Designing a minibinder against a cupin domain protein

The target was a cupin domain-containing protein from a Deltaproteobacteria bacterium.

Target sequence: MELFQDLRSADFENIAPGVRRFVFTLERVMLAYFQLEPGARIAMHSHPHEQVGILIEGRTLWRMGGQERLLEAPALYRVPSGEPHEVEVVGDHRVLVMDAFSPIREDFLSSETPPYMK

Starting binder sequence: MELELIERVPAEDAERYFDEVGMPYIPNLREGEPQYIYFEKRYYAVILRGDFVDIYLIVDGKVVMM

In silico complex, binder last:
Amino acid sequence: MELFQDLRSADFENIAPGVRRFVFTLERVMLAYFQLEPGARIAMHSHPHEQVGILIEGRTLWRMGGQERLLEAPALYRVPSGEPHEVEVVGDHRVLVMDAFSPIREDFLSSETPPYMK
Amino acid sequence: MELELIERVPAEDAERYFDEVGMPYIPNLREGEPQYIYFEKRYYAVILRGDFVDIYLIVDGKVVMM
């Protein structure tokens, strides 16, 4: 297990058009770094894992908790277990985020991850 | 990519159904647009169609989530 990783040389996985992900994980806490291109959207969805994140670069429109919120970097957000959320890149700049999950997103570790799903 | 319809619930009963099965309820569903749930190690799609909410198991494929 590599203890250190330079994000600039990280091997990002293309998981959907305009969506790239790099996972850095232990047994009980996971970081997932996402690069989202302009026009990318992550449809309304939920998962049992608790999530805290930071918008490092760019702007996103969130729909969560019955609210619609435009976030501009730097910004923090948190997603309680099971909370539905939808995220969309706004404007012409790419988005960079880093999400922390606990427990880990085991669904991100499958070798059978499909190329994408809207 | 393959979907299997597992339940069709009257829209007025959907919140109760999700509460009974332990799945997170998604308020304000938009007609015809799928919204996704990762629950008990499976992916589901939920779609409002008229007076009903259709619940699918995604039997082949995974959903892009954050």

All structures and binding changes described here were predicted by computation, and none was observed experimentally.

The first trial put tyrosine in place of the binder's Arg30, aspartate in place of Tyr36 and histidine in place of Ile37. Arg30 had formed a salt bridge with the target's Glu86. On the binder's second strand, Tyr36 had rested against target Ala43 and paired its backbone with Met44 and Ser46, while Ile37 grazed Ser46. Predicted affinity fell, and the starting design remained the template, the best design so far. The variant could not be placed reliably on the target, leaving the cause uncertain.

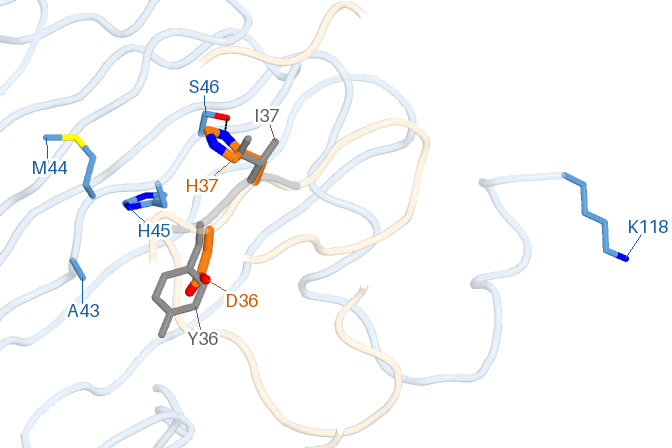
Aspartate at binder position 36 and histidine at 37 near target Ala43 to Ser46, with old side chains gray, new ones orange and target residues blue. Only one of the repeated predictions is pictured each time, with dashes for its possible hydrogen bonds; only those that persist from model to model count as bonds in the text.

The second trial tested asparagine in place of Ile26, tryptophan in place of Tyr38 and phenylalanine in place of Met65. Ile26 had touched the target's Pro84, and Met65 its His45. Tyr38 had lain against target His47, His49, Glu106 and Asp107, hydrogen-bonding to Glu106. The changes were predicted to weaken binding. The binder shifted, its Tyr43 stopped packing against target Asp107, and Trp38 lost His49 and Glu106. Tryptophan is bulkier and lacks tyrosine's hydroxyl, which may have contributed.

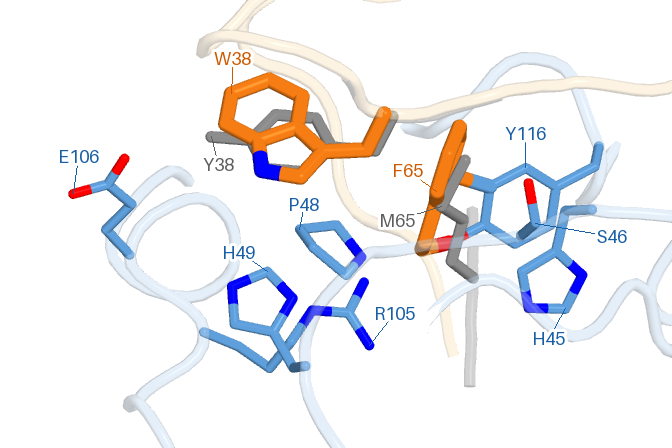
Tryptophan at binder position 38 and phenylalanine at 65, with target residues including His45, Pro48, His49 and Glu106.

The third trial introduced serine in place of Asp60, which had no steady target contact, and glutamine in place of Met65, the loop residue against target His45. Predicted affinity rose, and this became the template. Gln65 kept His45 and added hydrogen bonds to the target's Arg105 and Ser46 backbone. Ser60 only brushed the target's tail, whose Met117 now met binder Tyr43. An amide can both donate and accept hydrogen bonds, making Gln65 the likelier contributor, though it was not tested alone.

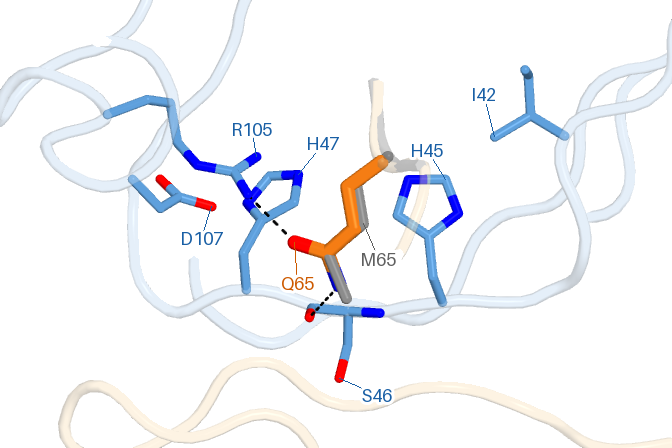
Glutamine at binder position 65 with target residues including His45, Ser46 and Arg105.

The fourth trial placed alanine in place of Gln35, a strand residue lying against the target's Met44. This was predicted to strengthen binding and was carried forward. Ala35 still touched Met44, so the contacts did not explain the gain, although the glutamine amide was evidently dispensable.

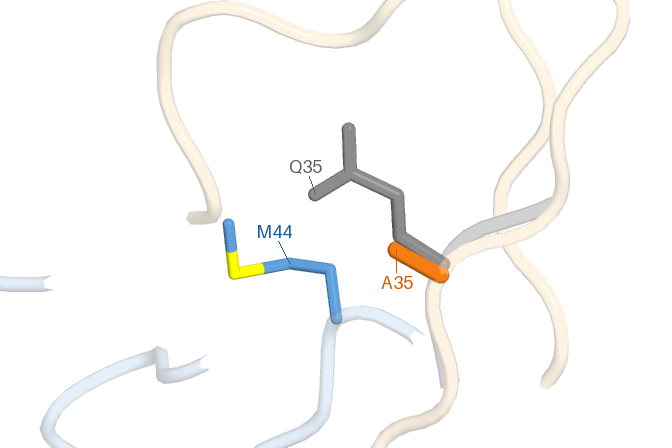
Alanine at binder position 35 beside target Met44.

The fifth trial combined asparagine in place of Ile26, aspartate in place of Glu33 and valine in place of Ile58. Ile26 had met the target's Pro84, Glu33 had formed a salt bridge with its Arg41, and Ile58 had no lasting target contact. Predicted affinity rose, and all three changes entered the template. The new residues behaved like the old, while binder Val64 left target Ile15 and binder Met66 lost a hydrogen bond to target His47. Nothing in these contacts accounted for the improvement.

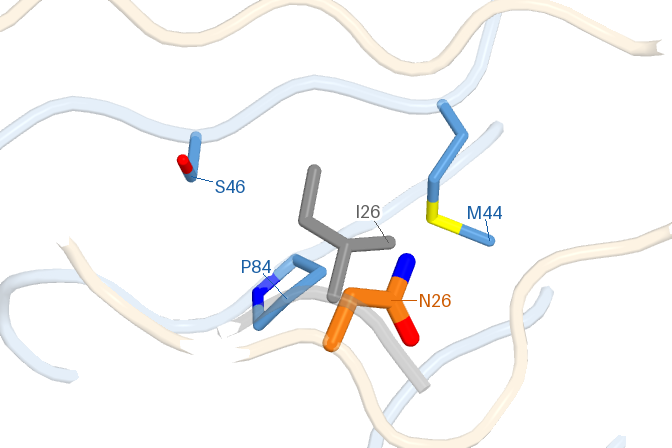
Asparagine at binder position 26 near target Met44, Ser46 and Pro84.

The sixth trial used arginine in place of Asn28, tryptophan in place of Tyr36 and lysine in place of Gln65. Asn28 had skimmed the target's Gly65 and Gly66, Tyr36 had touched its Ala43, and Gln65 had bonded to its Ser46 and Arg105. Predicted affinity fell, so the template stayed. The binder moved, with Arg28 meeting target Gly66 and Trp36 reaching His45, Pro115 and Tyr116. Lys65 had no steady partner, plausibly because a positive charge suited the neighborhood of target Arg105 poorly.

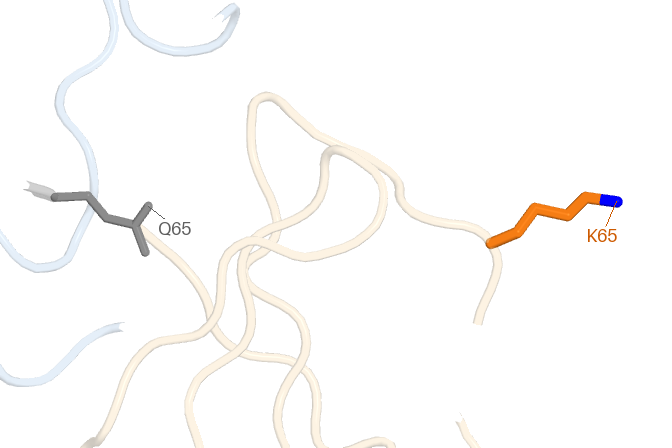
Lysine at binder position 65, with the old binder laid onto the new pose and no target residue close enough to draw.

The seventh trial tried lysine in place of Arg30, the partner of target Glu86, and arginine in place of Tyr43. From the third strand, Tyr43 had packed against and hydrogen-bonded to the target's Asp107. The pair was predicted to weaken binding greatly and was dropped. No dependable bound structure emerged, so the cause was unclear, but offering positive charges to these acidic residues was not enough.

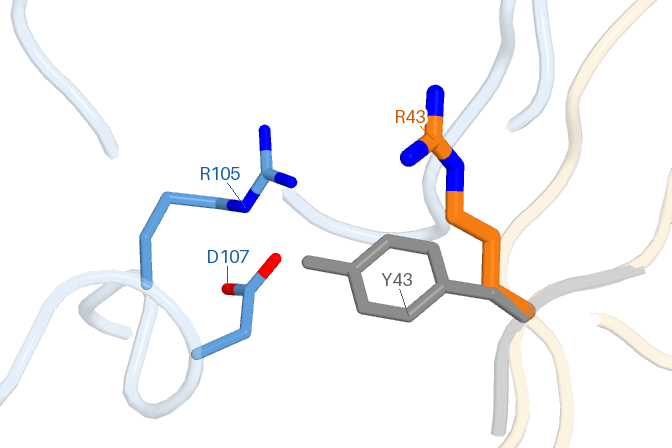
Arginine at binder position 43 near target Arg105 and Asp107, with the variant laid onto the earlier design's pose.

The eighth trial brought glutamate in place of Ala35, beside the target's Met44, and serine in place of Tyr36, against its Ala43. These changes were predicted to strengthen binding, and the variant became the template. Glu35 still touched Met44, while Ser36 gave up Ala43 but kept the backbone pairing. Binder Val64 regained target Ile15, and binder Met66 recovered its bond to His47 while leaving Val97. Since strand pairing uses the backbone, the ring was probably unnecessary, though neither change could be credited separately.

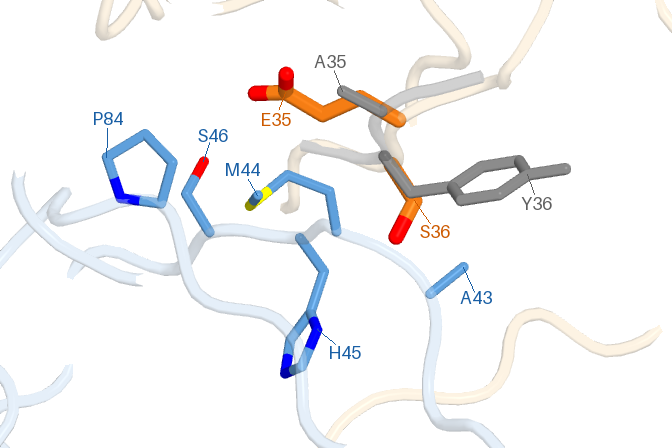
Glutamate at binder position 35 and serine at 36, with target Ala43 to Ser46 and Pro84.

The ninth trial put lysine in place of Asn26, proline in place of Arg30 and histidine in place of Gln65. The old residues had engaged the target's Pro84, its Glu86, and its His45, Ser46 and Arg105, respectively. Predicted affinity fell sharply, and the template was retained. Lys26 hardly reached Pro84, Pro30 made no steady contact, and binder Asp33 lost target Arg41. His65 bonded to Arg105 but not Ser46. Losing the salt bridges and the Ser46 bond together probably explained much of the decline.

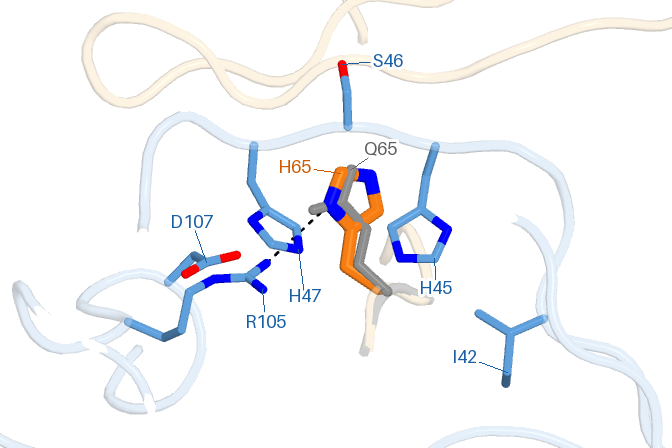
Histidine at binder position 65 with target residues including His45, Ser46 and Arg105.

The tenth trial tested histidine in place of Pro24, valine in place of Asn26 and tyrosine in place of Met66. Pro24 had touched the target's Gly82, and Asn26 its Pro84. Met66, the binder's terminal residue, had nestled among target Phe34, Ile42 and Val87, its backbone hydrogen-bonding to His45, His47 and His85. The predicted weakening of binding was large, and nothing was kept. The variant had no trustworthy placement. A rigid, polar-tipped ring might have fitted that hydrophobic pocket badly, but the other changes could also have mattered.

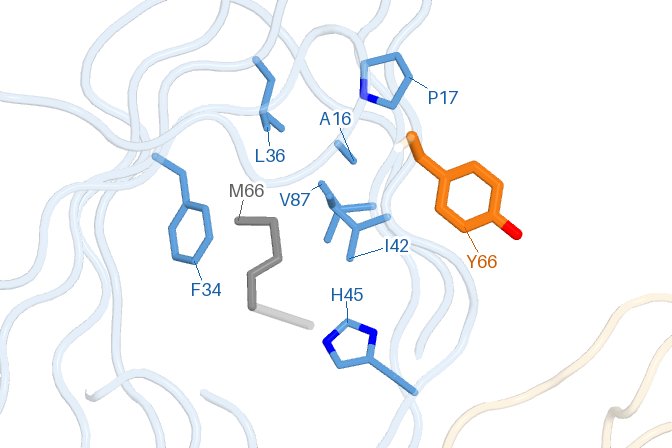
Tyrosine at binder position 66 near target Phe34, Leu36, Ile42 and Val87, with the variant laid onto the earlier design's pose.

The eleventh trial introduced valine in place of Pro34, which had lightly touched the target's Ala43 and Met44, and asparagine in place of the strand-pairing Ser36. Predicted affinity fell, leaving the template unchanged. Asn36 kept the pairing and added contact with target His45, but binder Asp33 lost its salt bridge to target Arg41. Proline restricts the backbone, so removing it may have loosened the loop carrying Asp33.

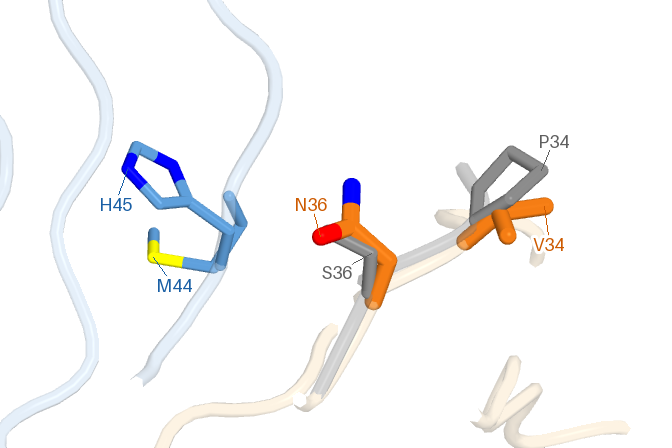
Valine at binder position 34 and asparagine at 36 beside target Met44 and His45.

The twelfth trial paired arginine in place of Glu35, against the target's Met44, with asparagine in place of Ser36, bonded to its Met44 and Ser46. This was predicted to weaken binding substantially and was set aside. Both positions kept their contacts, and binder Met66 even gained target Leu36 and Val97, so the contacts offered no explanation. The milder loss with Asn36 in the previous trial cast suspicion on the charge reversal at 35, without isolating it.

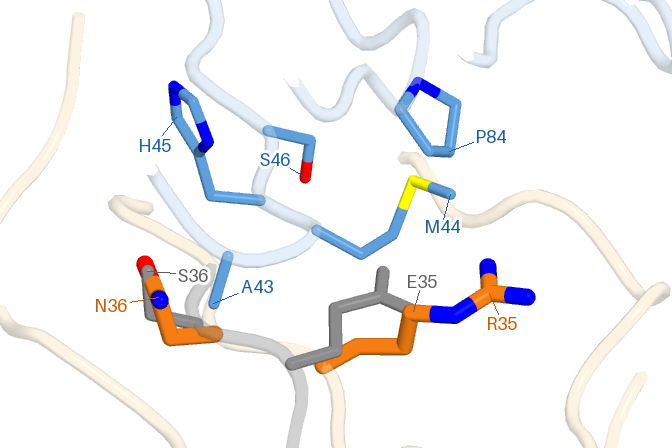
Arginine at binder position 35 and asparagine at 36, with target Ala43 to Ser46 and Pro84.

The thirteenth trial used lysine in place of Arg30 and leucine in place of Gln65, which had been bonded to the target's Glu86 and to its Ser46 and Arg105, respectively. Predicted affinity fell steeply, and the template stood. Lys30 missed Glu86 yet stayed near the target's like-charged Arg63. Leu65 touched His45, but its side chain could not hydrogen-bond. Arginine's longer reach and glutamine's amide may both have been missed.

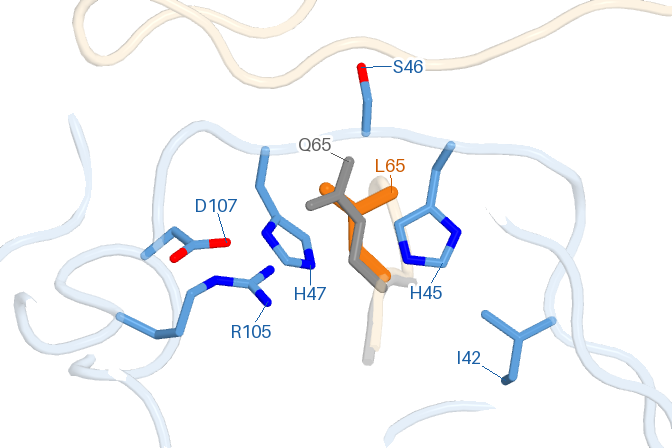
Leucine at binder position 65 with target residues including His45, Ser46 and Arg105.

The fourteenth trial tried serine in place of Asn26, against the target's Pro84, and glutamine in place of Lys41, in faint contact with its Glu106. The changes were predicted to weaken binding and were not kept. Both contacts persisted, leaving the result unexplained, though removing a positive charge near Glu106 may have cost some attraction.

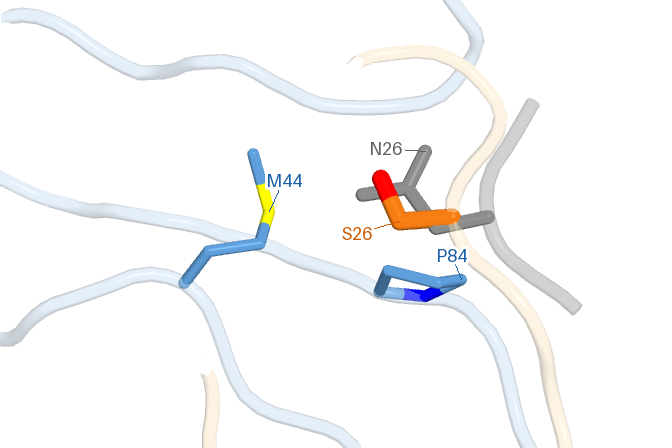
Serine at binder position 26 near target Met44 and Pro84.

The fifteenth trial combined proline in place of Lys41, the loop residue brushing target Glu106, with leucine in place of Met66, in the target's hydrophobic pocket. Predicted affinity fell a long way, so the template remained. The bound structure was too uncertain to interpret. Branched leucine might have fitted less readily than flexible methionine, or proline might have distorted the loop.

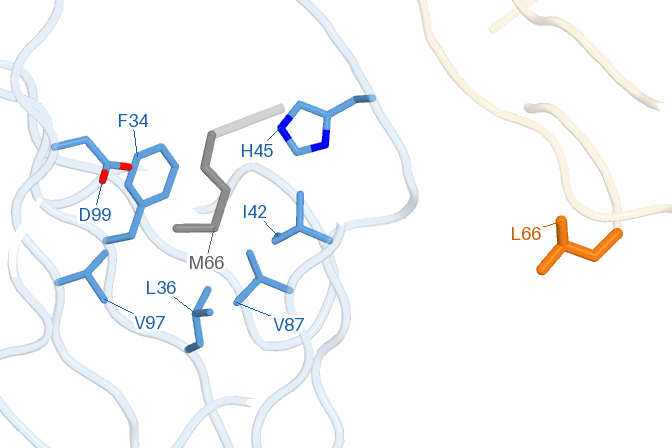
Leucine at binder position 66 near target Phe34, Ile42, Val87 and Val97, with the variant laid onto the earlier design's pose.

The sixteenth trial put asparagine in place of Lys62, a loop residue that had formed a salt bridge with the target's Glu13 and a hydrogen bond to its Asn14 backbone. Predicted affinity was essentially unchanged, and the template kept lysine. Asn62 bonded to the backbone of target Ile15 instead, while binder Val64 lost contact with that residue. The salt bridge therefore seemed replaceable.

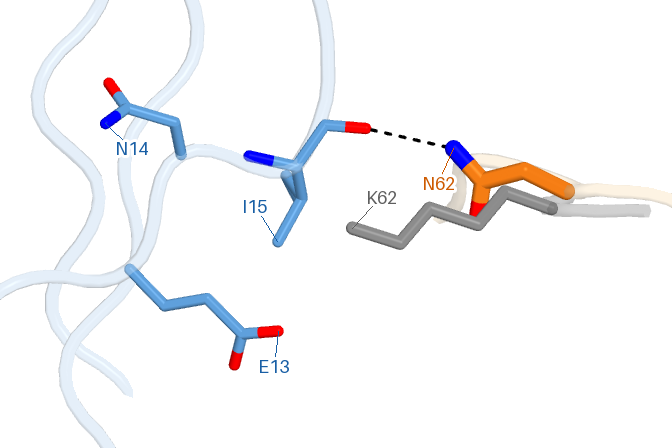
Asparagine at binder position 62 beside target Glu13, Asn14 and Ile15.

The seventeenth trial again had asparagine in place of Lys62, the partner of target Glu13, now with tyrosine in place of Gln65, the partner of target Ser46 and Arg105. Binding was predicted to weaken greatly, and the variant was discarded. Asn62 had no steady contact, and Tyr65 touched target His45 without either of glutamine's hydrogen bonds. Because Asn62 alone had been neutral, the change at 65 was the likely cause.

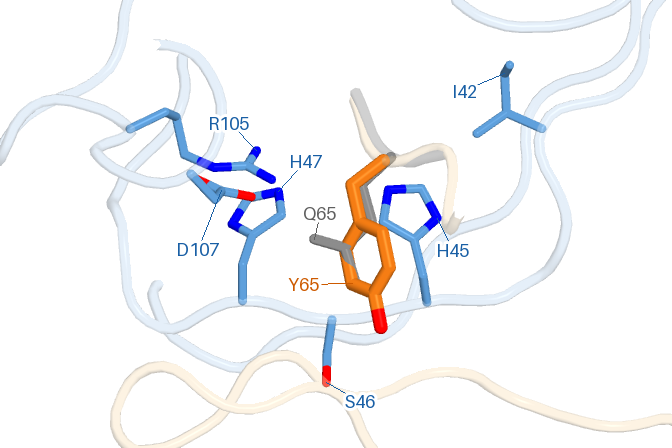
Tyrosine at binder position 65 with target residues including His45, Ser46 and Arg105.

The best design overall came from the eighth trial. It differed from the start by Asn26, Asp33, Glu35, Ser36, Val58, Ser60 and Gln65, and was predicted to bind far more strongly, with a confidently modelled interface.

Final binder sequence: MELELIERVPAEDAERYFDEVGMPYNPNLREGDPESIYFEKRYYAVILRGDFVDIYLVVSGKVVQM

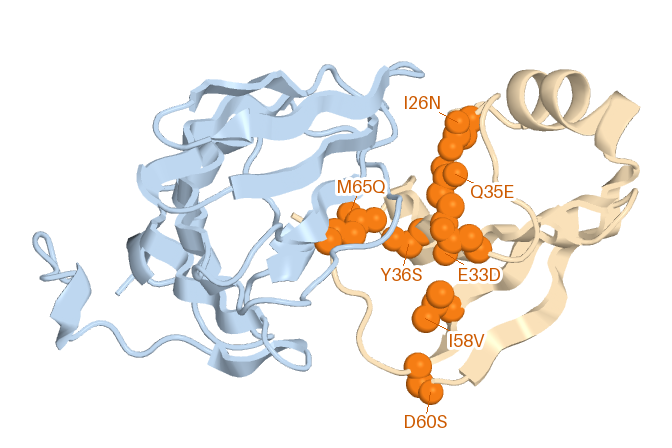
The final complex, with the target pale blue, the binder pale orange and side chains that differ from the start shown as orange spheres.

The predictions favored a binder that paired its second strand with the target's Met44 and Ser46 and tucked its terminal Met66 among the target's Phe34, Ile42 and Val87. The best-supported side-chain preference was glutamine at binder position 65, bonding to target Ser46 and Arg105. Variants with lysine, histidine, leucine or tyrosine there all lost predicted affinity.

The predictions also favored keeping the binder's Tyr38 and Tyr43 against target Glu106 and Asp107, Arg30 opposite Glu86, and an acidic residue at 33 opposite Arg41. On the binder's paired strand, alanine or glutamate suited position 35 and a small serine suited 36, while position 62 tolerated lysine or asparagine. Choices to avoid included arginine at 35, aspartate, asparagine or tryptophan at 36, tyrosine or leucine at 66, and even the conservative lysine at 30. Because most changes were tested in groups, these preferences remained inferences.